# Side-chain chemistry at an antibody interface with a DUF6894 protein

The site on this DUF6894 domain-containing protein from Sphingomonadales poses a problem of mixed chemistry. Acidic side chains lie among arginines, small hydrophobic patches and exposed backbone, so a binder has to cover nonpolar surface while accommodating charges of both signs. The binder here is an antibody Fv. All structures and binding outcomes described below come from computation, not measurement.

Target sequence: MPHFHFHVSNGTGETRDEEGVDLPDLDAAHARALSGIRSILREELGRGVLDFGGMIRITDPQGRLVREVPFDSAVEVRRSGRPR

Starting design: VH: QVQLVQSGAEVKKPGASVKVSCKASGYTSRYYEINWMRQAPGQGLEWMGWIKRKNGDTTYADKFQGRVTFTLDTSISTAYMELSRLRSDDTAVYYCARSYHSDRILAYWGQGTLVTVSS VL: DVVMTQSPLSLPVTLGQPASISCRSSQSLLNKNGQTYLHWYLQKPGQSPQLLIYLVSYKASGVPDRFSGSGSGTDFTLKISRVEAEDVGVYYCMQSVQTPFTFGQGTKLEIK

This is the structural model for those sequences.
């Protein structure tokens, strides 16, 4: 199985995934990145913050970029039509 | 699981226009793009351009600039390709394919739409 | 535009034997982000193209281990270690390093 690393960045720094994980393909890696983003956003929301400025960079073992997954790609934000 | 379903075959006369639809099902992020390709009978693949889901921005290959228009109806997850001033050498199978913005990989393809332009 | 050139254009192969398809680009496919945007597609008779290999060497979902991709810069190779009957079709290399995205002319693989 291919090996992927999931590095998180939020504009002020990067949390590197040194161990990585074996996943069957890019679709699986993308789904894992989305799950990770949602977990991060859930924690931040618990502190009253939603910051969509981050991303997960999916890399191969040599550090080459495979896919960038922006935080705001992991959710759909809906506003019912009643802003004041 | 992403699926792209295209509209049915079309027969057109020279000088007419054709509009092909491409409906996406499954999870659709605003970061996906719909790419359009064509393949004339017995020929290779030719990229026509793309439309970005996020903002509707389009890029057209120079050969098609001025004759092709891509549009998107996000409410029904459907992209459209309209080709005008049809000629007989526009006879081809037209494909849509989805890419994720930053990776430019055409991972999922529609089934193709045959457009026949005959006098 | 980046010109993609495949060789051979016709590839008759005996079942169970290896096959190799070459793809050359008119300029480097290396992006400033360190990744090389070269992909391989198979179009089986009567079907839409399907992704086989992305980013030079990564197999798409469901692609058998007998397929492998390699190369760098401007020279790339698709290999099939043991050709099977279901491998018949036209193989295309494609670059997505810059627009317009461009395909090679195709290599028709047939069982002889």
């Amino acid at each position: 199985m291919p090996h992927f690393h999931f590095h998180v960045s939020n504009g002020t720094g990067e949390t590197r995934d040194e161990e990585g994980v074996d996943l069957p393909d890019l679709d699986a890696a993308h789904a894992r990145a989305l799950s990770g983003i949602r977990s991060i956003l859930r924690e931040e929301l618990g502190r009253g913050v939603l910051d969509f400025g981050g991303m997960i960079r999916i890399t191969d073992p040599q550090g080459r970029l495979v896919r960038e997954v922006p935080f705001d790609s992991a959710v759909e934000v809906r506003r019912s039509g009643r802003p004041r | 699981q992403v699926q792209l379903v295209q509209s049915g075959a079309e027969v057109k006369k020279p000088g007419a226009s054709v509009k092909v639809s491409c409906k996406a099902s499954g999870y659709t992020s605003r970061y996906y793009e719909i790419n359009w390709m064509r393949q004339a009978p017995g020929q290779g693949l030719e990229w026509m351009g793309w439309i970005k889901r996020k903002n509707g921005d389009t890029t057209y290959a120079d050969k098609f600039q001025g004759r092709v228009t891509f549009t998107l109806d996000t409410s029904i997850s459907t992209a459209y390709m309209e080709l005008s001033r049809l000629r007989s050498d526009d006879t081809a199978v037209y494909y849509c394919a989805r890419s994720y913005h930053s990776d430019r990989i055409l991972a999922y393809w529609g089934q193709g739409t045959l457009v026949t332009v005959s006098s | 535009d980046v010109v993609m050139t495949q060789s051979p254009l016709s590839l008759p192969v005996t079942l169970g034997q290896p096959a190799s398809i070459s793809c050359r680009s008119s300029q480097s496919l290396l992006n400033k982000n360190g990744q090389t945007y070269l992909h391989w597609y198979l179009q089986k008779p009567g079907q839409s193209p399907q992704l086989l290999i992305y980013l030079v060497s990564y197999k798409a979902s469901g692609v058998p281990d007998r397929f492998s991709g390699s190369g760098s810069g401007t020279d790339f190779t698709l290999k099939i270690s043991r050709v099977e009957a279901e491998d018949v079709g036209v193989y295309y290399c494609m670059q997505s390093v810059q627009t317009p995205f461009t395909f090679g002319q195709g290599t028709k693989l047939e069982i002889k």

The prefixes H: and L: mark the binder's heavy and light chains, and residues without a prefix belong to the target. Numbering is sequential along each chain and follows no antibody scheme. Each step makes a mutation in the current lead, initially the starting design, and is judged against it.

## Step 1: H:Y31->N

H:Y31, in CDR-H1, lies against P70, D72 and S73 and hydrogen-bonds to D72. Replacing it with asparagine is predicted to be strongly deleterious, and the mutation is dropped. The variant cannot be placed reliably on the target. Asparagine can still form hydrogen bonds, but probably lacks the reach and broad surface of the ring.

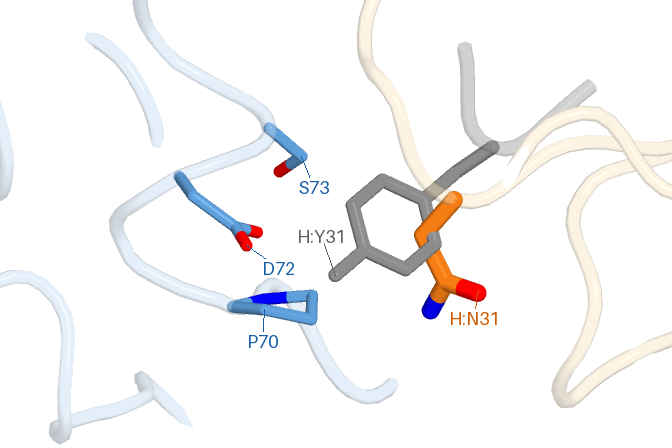
H:Y31->N beside P70, D72 and S73, with the old side chain in gray, the new one in orange and target residues in blue. Only one of the repeated predictions is pictured each time, with dashes for its possible hydrogen bonds; the text follows the consensus of the predictions, so the two can differ.

## Step 2: H:D103->E

H:D103, in CDR-H3, forms a salt bridge with R67, and glutamate puts the same charge on a longer side chain. The predicted effect is negative, so aspartate stays. No dependable binding geometry emerges. Since the charge is conserved, the result suggests that the placement of the carboxylate matters.

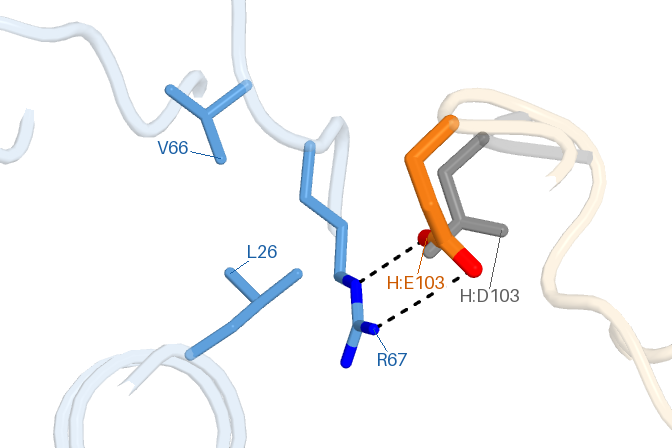
H:D103->E with target residues L26, V66 and R67.

## Step 3: H:Y100->L

The ring of H:Y100, in CDR-H3, rests against target H30 and R67, and the residue hydrogen-bonds to S73. Leucine is predicted to be strongly deleterious and is not kept. Its contacts are uncertain because the complex is not modelled with confidence. Leucine has neither a flat aromatic face nor a hydroxyl, and either loss could contribute.

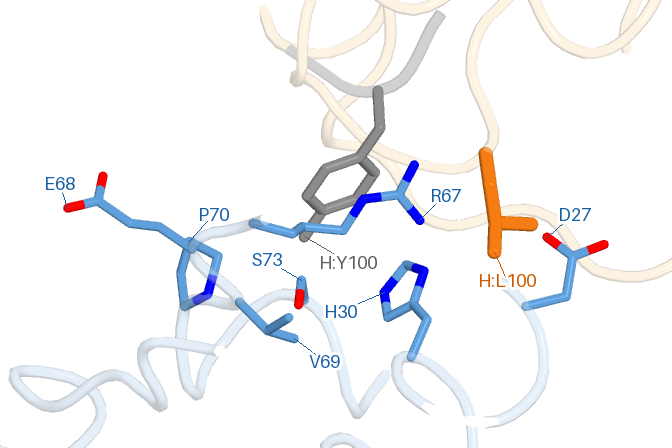
H:Y100->L, overlaid on the earlier design's pose, with target residues including H30, R67, V69 and S73.

## Step 4: H:I34->L

H:I34, in CDR-H1, has no persistent contact with the target. Exchanging it for its isomer leucine is predicted to be neutral, and the current lead is unchanged. Leucine does not engage the target either, and presumably fills the same role within the antibody.

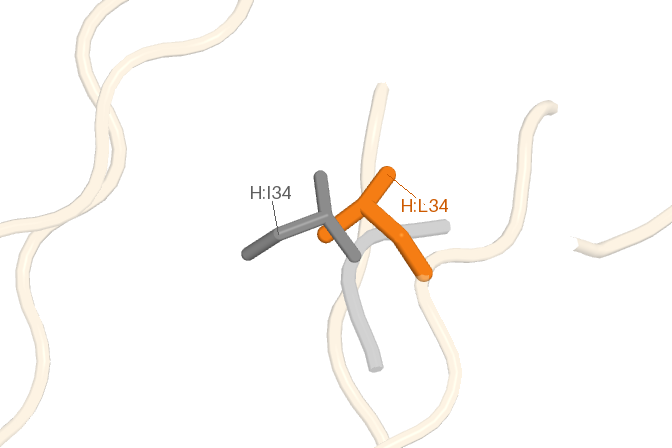
H:I34->L, with no target residue near enough to draw.

## Step 5: H:R30->K

H:R30, in CDR-H1, forms a salt bridge with D72, lies against it and hydrogen-bonds to its backbone. With lysine, the predicted effect is neutral, and arginine is retained. Lysine keeps only the salt bridge, which suggests that arginine's other interactions add little here.

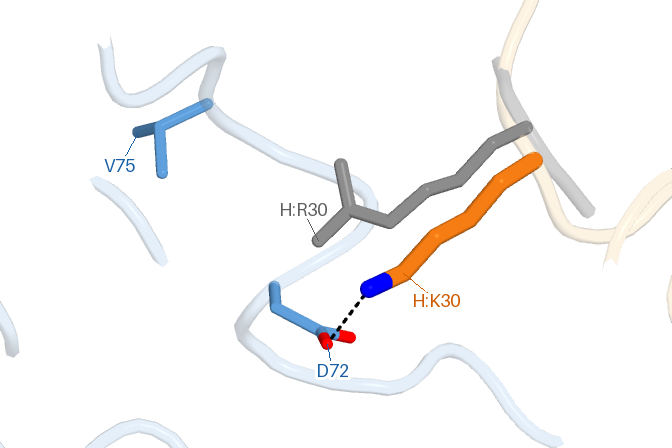
H:R30->K near target residues D72 and V75.

## Step 6: H:S102->D

H:S102, in CDR-H3, hydrogen-bonds to the backbone of E68. Mutation to aspartate is predicted to be beneficial, and this variant becomes the current lead.

The aspartate itself makes no lasting contact with the target. Its neighbour H:H101 now settles against P70, while H:R30 loses its packing against D72. A shift in the loop's preferred shape may be responsible, but the contacts do not clearly explain the gain.

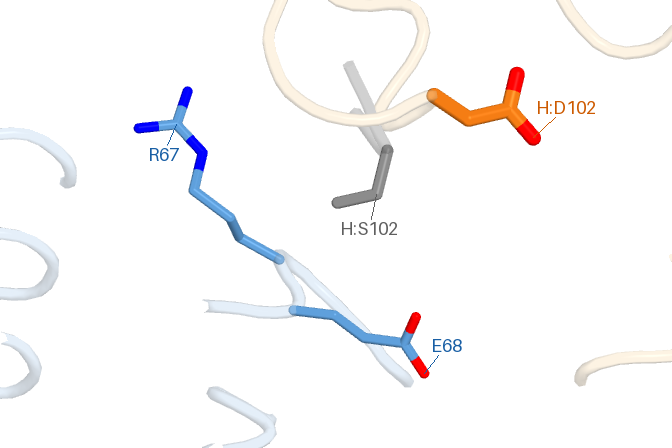
H:S102->D alongside target residues R67 and E68.

## Step 7: H:D103->Y

Tyrosine replaces the aspartate that pairs with R67. The predicted effect is strongly negative, and H:D103 remains. The variant has no well-defined position on the target. Tyrosine removes the charge and adds considerable bulk, a plausible reason for a heavier penalty than glutamate incurs.

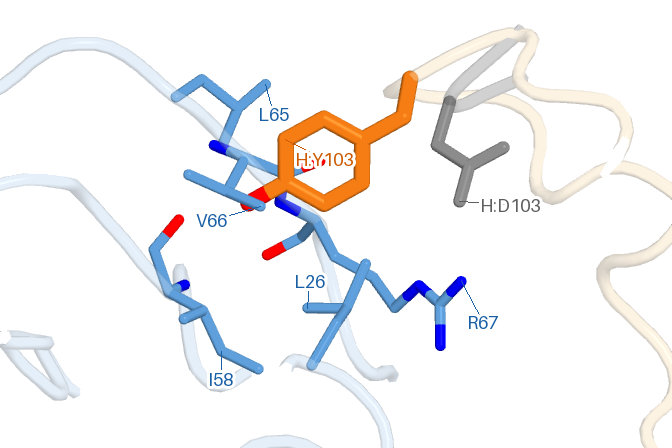
H:D103->Y, overlaid on the earlier design's pose, with target residues L26, I58, L65, V66 and R67.

## Step 8: H:Y100->T

In the current lead, H:Y100 touches target H30, R67 and V69 and hydrogen-bonds to S73. Threonine, which carries a hydroxyl on a much shorter side chain, is predicted to be strongly deleterious and is discarded.

It reaches only R67. H:H101 moves from P70 to target H30 and R67, and H:R30 loses its salt bridge with D72. Together with the leucine result, this suggests that neither hydrophobicity nor a hydroxyl alone substitutes for the span of tyrosine.

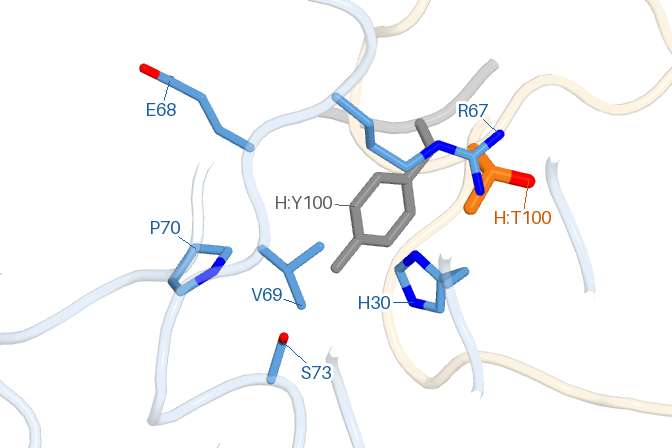
H:Y100->T with target residues H30, R67, E68, V69, P70 and S73.

## Step 9: L:V97->I

L:V97, in CDR-L3, does not consistently touch the target, and isoleucine enlarges it by one carbon. The mutation is predicted to be deleterious, so valine stays. Isoleucine also makes no regular contact, which leaves the loss unexplained by the interface.

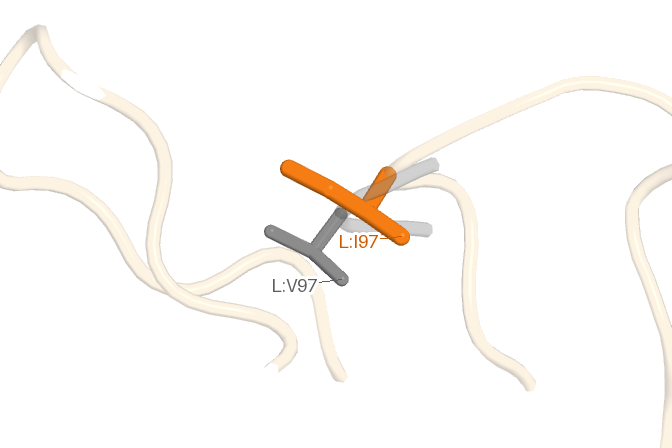
L:V97->I, with no target residue within drawing range.

## Step 10: H:A107->D

H:A107, in CDR-H3, has no stable partner on the target. Placing aspartate here has a positive predicted effect, and the mutation joins H:S102->D in the current lead.

The new carboxylate forms a salt bridge with R67, and H:S29 comes to rest against S73. Like charges also approach each other, with H:D107 near D27 and H:R98 near R67. The added pairing with R67 probably outweighs these repulsions.

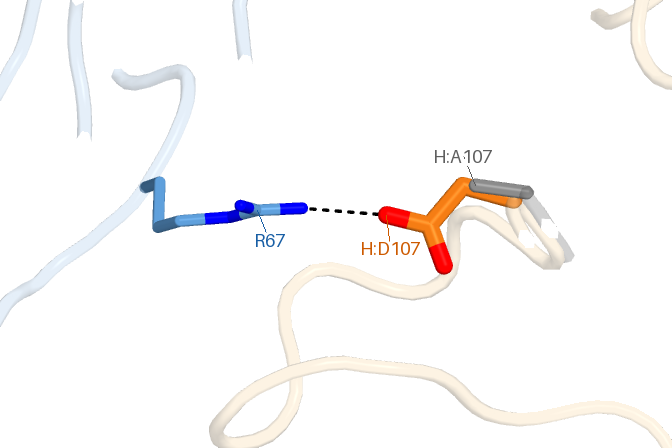
H:A107->D next to target residue R67.

## Step 11: H:D103->Y

Tyrosine again replaces H:D103, which now shares its salt-bridge partner R67 with H:D107. The mutation is predicted to be strongly deleterious in this background too, and is dropped. No trustworthy bound arrangement is found. The acid at H:107 apparently cannot make up for the lost charge or added bulk at H:103.

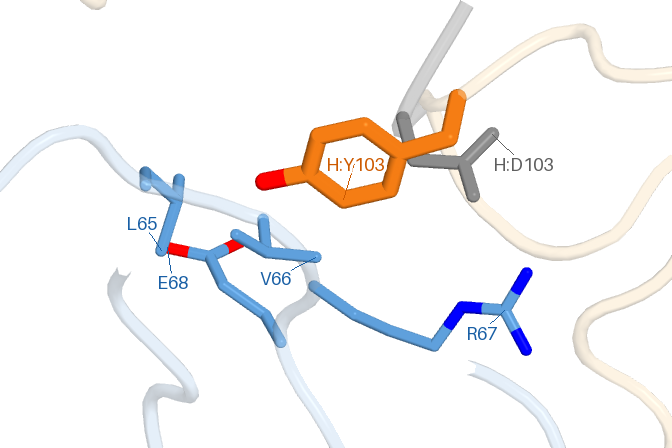
H:D103->Y with target residues L65, V66, R67 and E68.

## Step 12: H:H101->Y

In the current lead, H:H101 of CDR-H3 hydrogen-bonds to the E68 backbone and leans on P70. For tyrosine, the predicted effect is strongly negative, and histidine is kept.

Tyrosine lies against E68 and P70 but lacks the backbone bond. H:Y100 gains a hydrogen bond to target H30, while H:S29 leaves S73 and L:Y58 loses a hydrogen bond to R64. The larger ring likely cannot reproduce histidine's polar geometry.

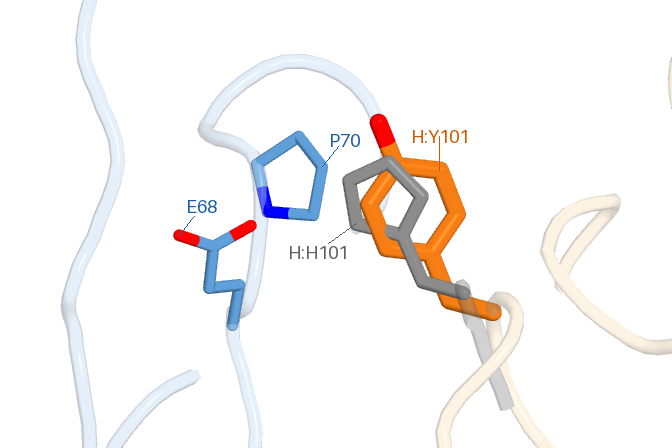
H:H101->Y beside target residues E68 and P70.

## Step 13: H:H101->K

Lysine puts a flexible, positively charged chain where histidine meets P70 and the E68 backbone. It is predicted to be deleterious and is not carried forward.

Lysine touches both residues and forms a salt bridge with E68. Elsewhere, H:Y27 meets target L34, H:S29 parts from S73, and H:R98 is no longer close to R67. The backbone hydrogen bond is again missing, and the new ion pair seems insufficient to repay it.

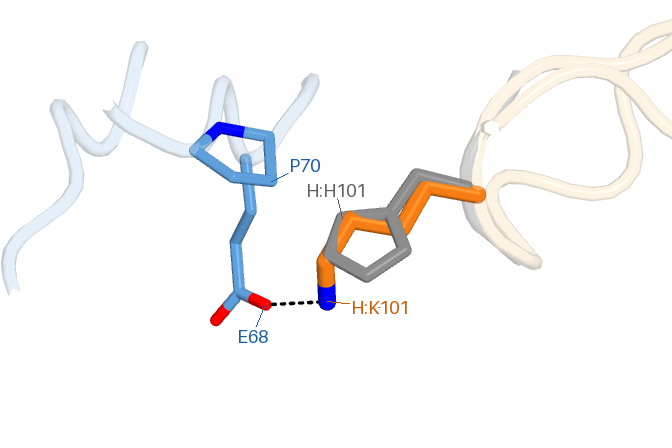
H:H101->K beside target residues E68 and P70.

## Step 14: L:S61->F

L:S61, in CDR-L2, sits against D25 and hydrogen-bonds to it. Phenylalanine has a strongly negative predicted effect, leaving the current lead as it is.

The ring touches D25 but cannot hydrogen-bond to it. L:Y58 loses its hold on D60 and meets P2, H:H101 trades its E68 backbone bond for packing, and L:Y54 gains a bond to the backbone of target L26. Covering a carboxylate with a bulky nonpolar group is probably costly, and appears to disturb the wider interface.

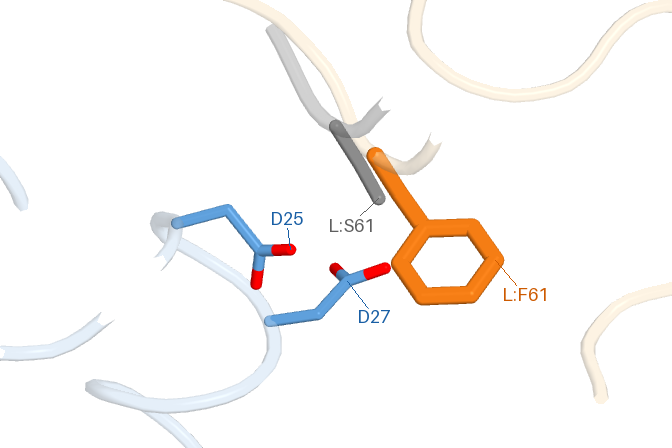
L:S61->F near target residues D25 and D27.

## Step 15: L:L55->V

L:L55, in CDR-L2, makes a hydrophobic contact with V66. Shortening it to valine is predicted to be strongly deleterious, so leucine remains. How the variant would sit on the target is unresolved. Valine branches closer to the backbone and may fail to reach V66.

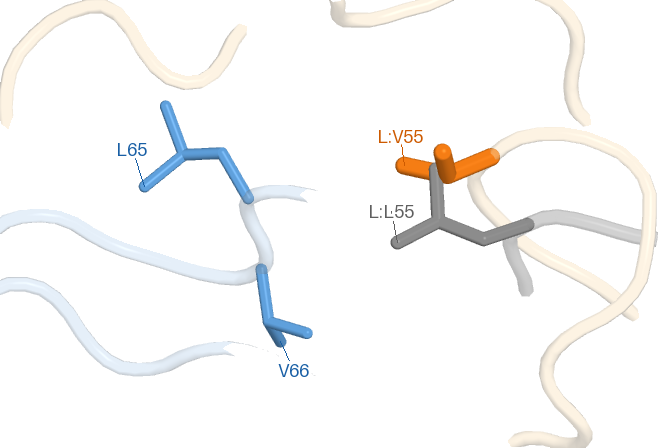
L:L55->V with target residues L65 and V66.

## Step 16: H:Y108->R

H:Y108, in CDR-H3, hydrogen-bonds to D27. Arginine is predicted to be neutral, and the current lead keeps tyrosine.

Arginine forms a salt bridge with D27, and H:R30 regains its bond to the D72 backbone. H:S29 loses contact with S73, and H:R98 moves away from R67. These changes may roughly cancel, with D27 accepting either a neutral or a charged donor.

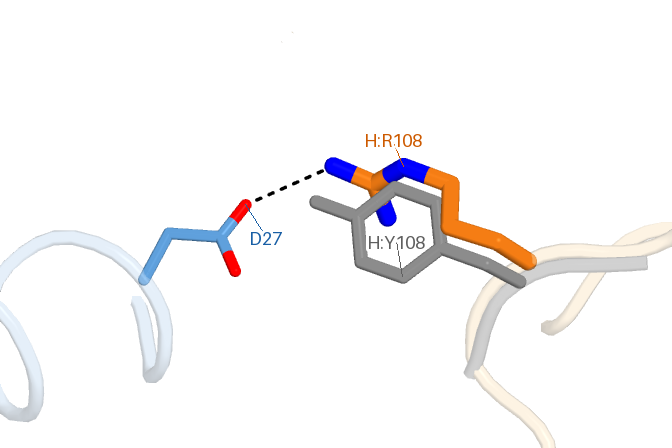
H:Y108->R next to target residue D27.

## Step 17: H:H101->S

Serine puts a small hydroxyl-bearing side chain in place of the histidine that contacts P70 and the E68 backbone. The predicted effect is negative, and the mutation is set aside.

Serine preserves the backbone hydrogen bond but not the P70 contact, and L:Y58 disengages from D60 and R64. The bond alone therefore seems unable to account for histidine's advantage.

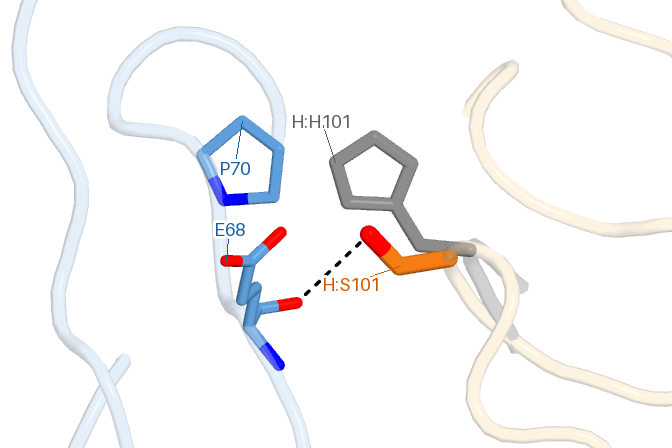
H:H101->S beside target residues E68 and P70.

## Step 18: H:H101->W

Tryptophan retains a ring NH but enlarges the side chain that lies on P70 and bonds to the E68 backbone. It is predicted to be strongly deleterious, and histidine stays. The modelled complex is too uncertain to assign contacts. As with tyrosine, the ring may be too large to fit while satisfying the backbone.

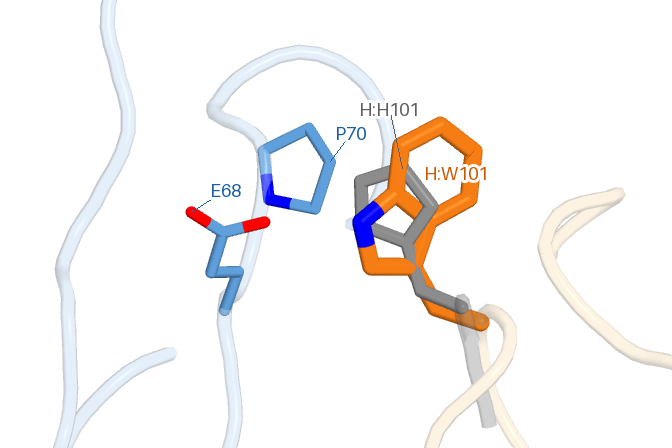
H:H101->W beside target residues E68 and P70.

## The resulting design

The best design overall is the lead from step 10, which carries H:S102->D and H:A107->D. Relative to the starting design, their combined predicted effect is strongly positive. The interface is modelled with moderate confidence.

Final design: VH: QVQLVQSGAEVKKPGASVKVSCKASGYTSRYYEINWMRQAPGQGLEWMGWIKRKNGDTTYADKFQGRVTFTLDTSISTAYMELSRLRSDDTAVYYCARSYHDDRILDYWGQGTLVTVSS VL: DVVMTQSPLSLPVTLGQPASISCRSSQSLLNKNGQTYLHWYLQKPGQSPQLLIYLVSYKASGVPDRFSGSGSGTDFTLKISRVEAEDVGVYYCMQSVQTPFTFGQGTKLEIK

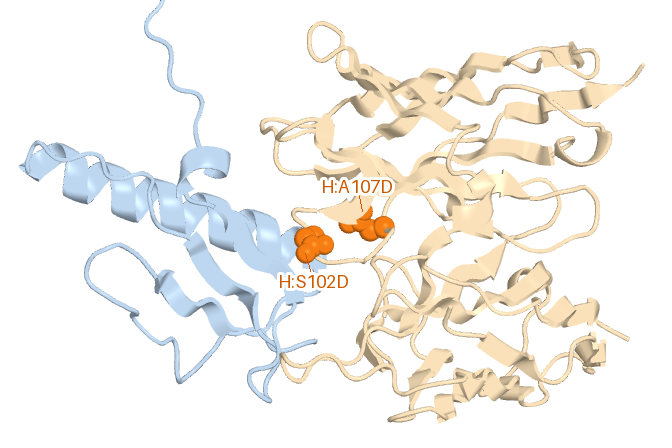
The whole final complex, with the target in pale blue, the binder in pale orange and the side chains of H:S102->D and H:A107->D as orange spheres.

## What this target wants from a binder

The predictions favor an interface centred on CDR-H3, with aspartates at H:103 and H:107 pairing with R67. They also favor aspartate over serine at H:102, although its contribution appears indirect. Tyrosines at H:31 and H:100 combine broad packing with hydrogen bonds to D72 and S73, respectively. At H:101, histidine is preferred over every alternative tried, probably because its compact ring both covers P70 and bonds to the E68 backbone.

On the light chain, the predictions favor leucine at L:55 against V66 and a small polar side chain at L:61 beside D25. L:Q35, L:Y54 and L:Y58 also contact the target in the model, but their preferences are untested. There is more latitude at H:30, where arginine or lysine can pair with D72, and at H:108, where tyrosine or arginine can serve D27.

The changes to avoid, according to these predictions, are shrinking H:Y31, H:Y100 or L:L55, lengthening H:D103, and placing large aromatic rings at H:101, H:103 or L:61. Even a conservative mutation without direct target contact, such as L:V97->I, can carry a predicted cost.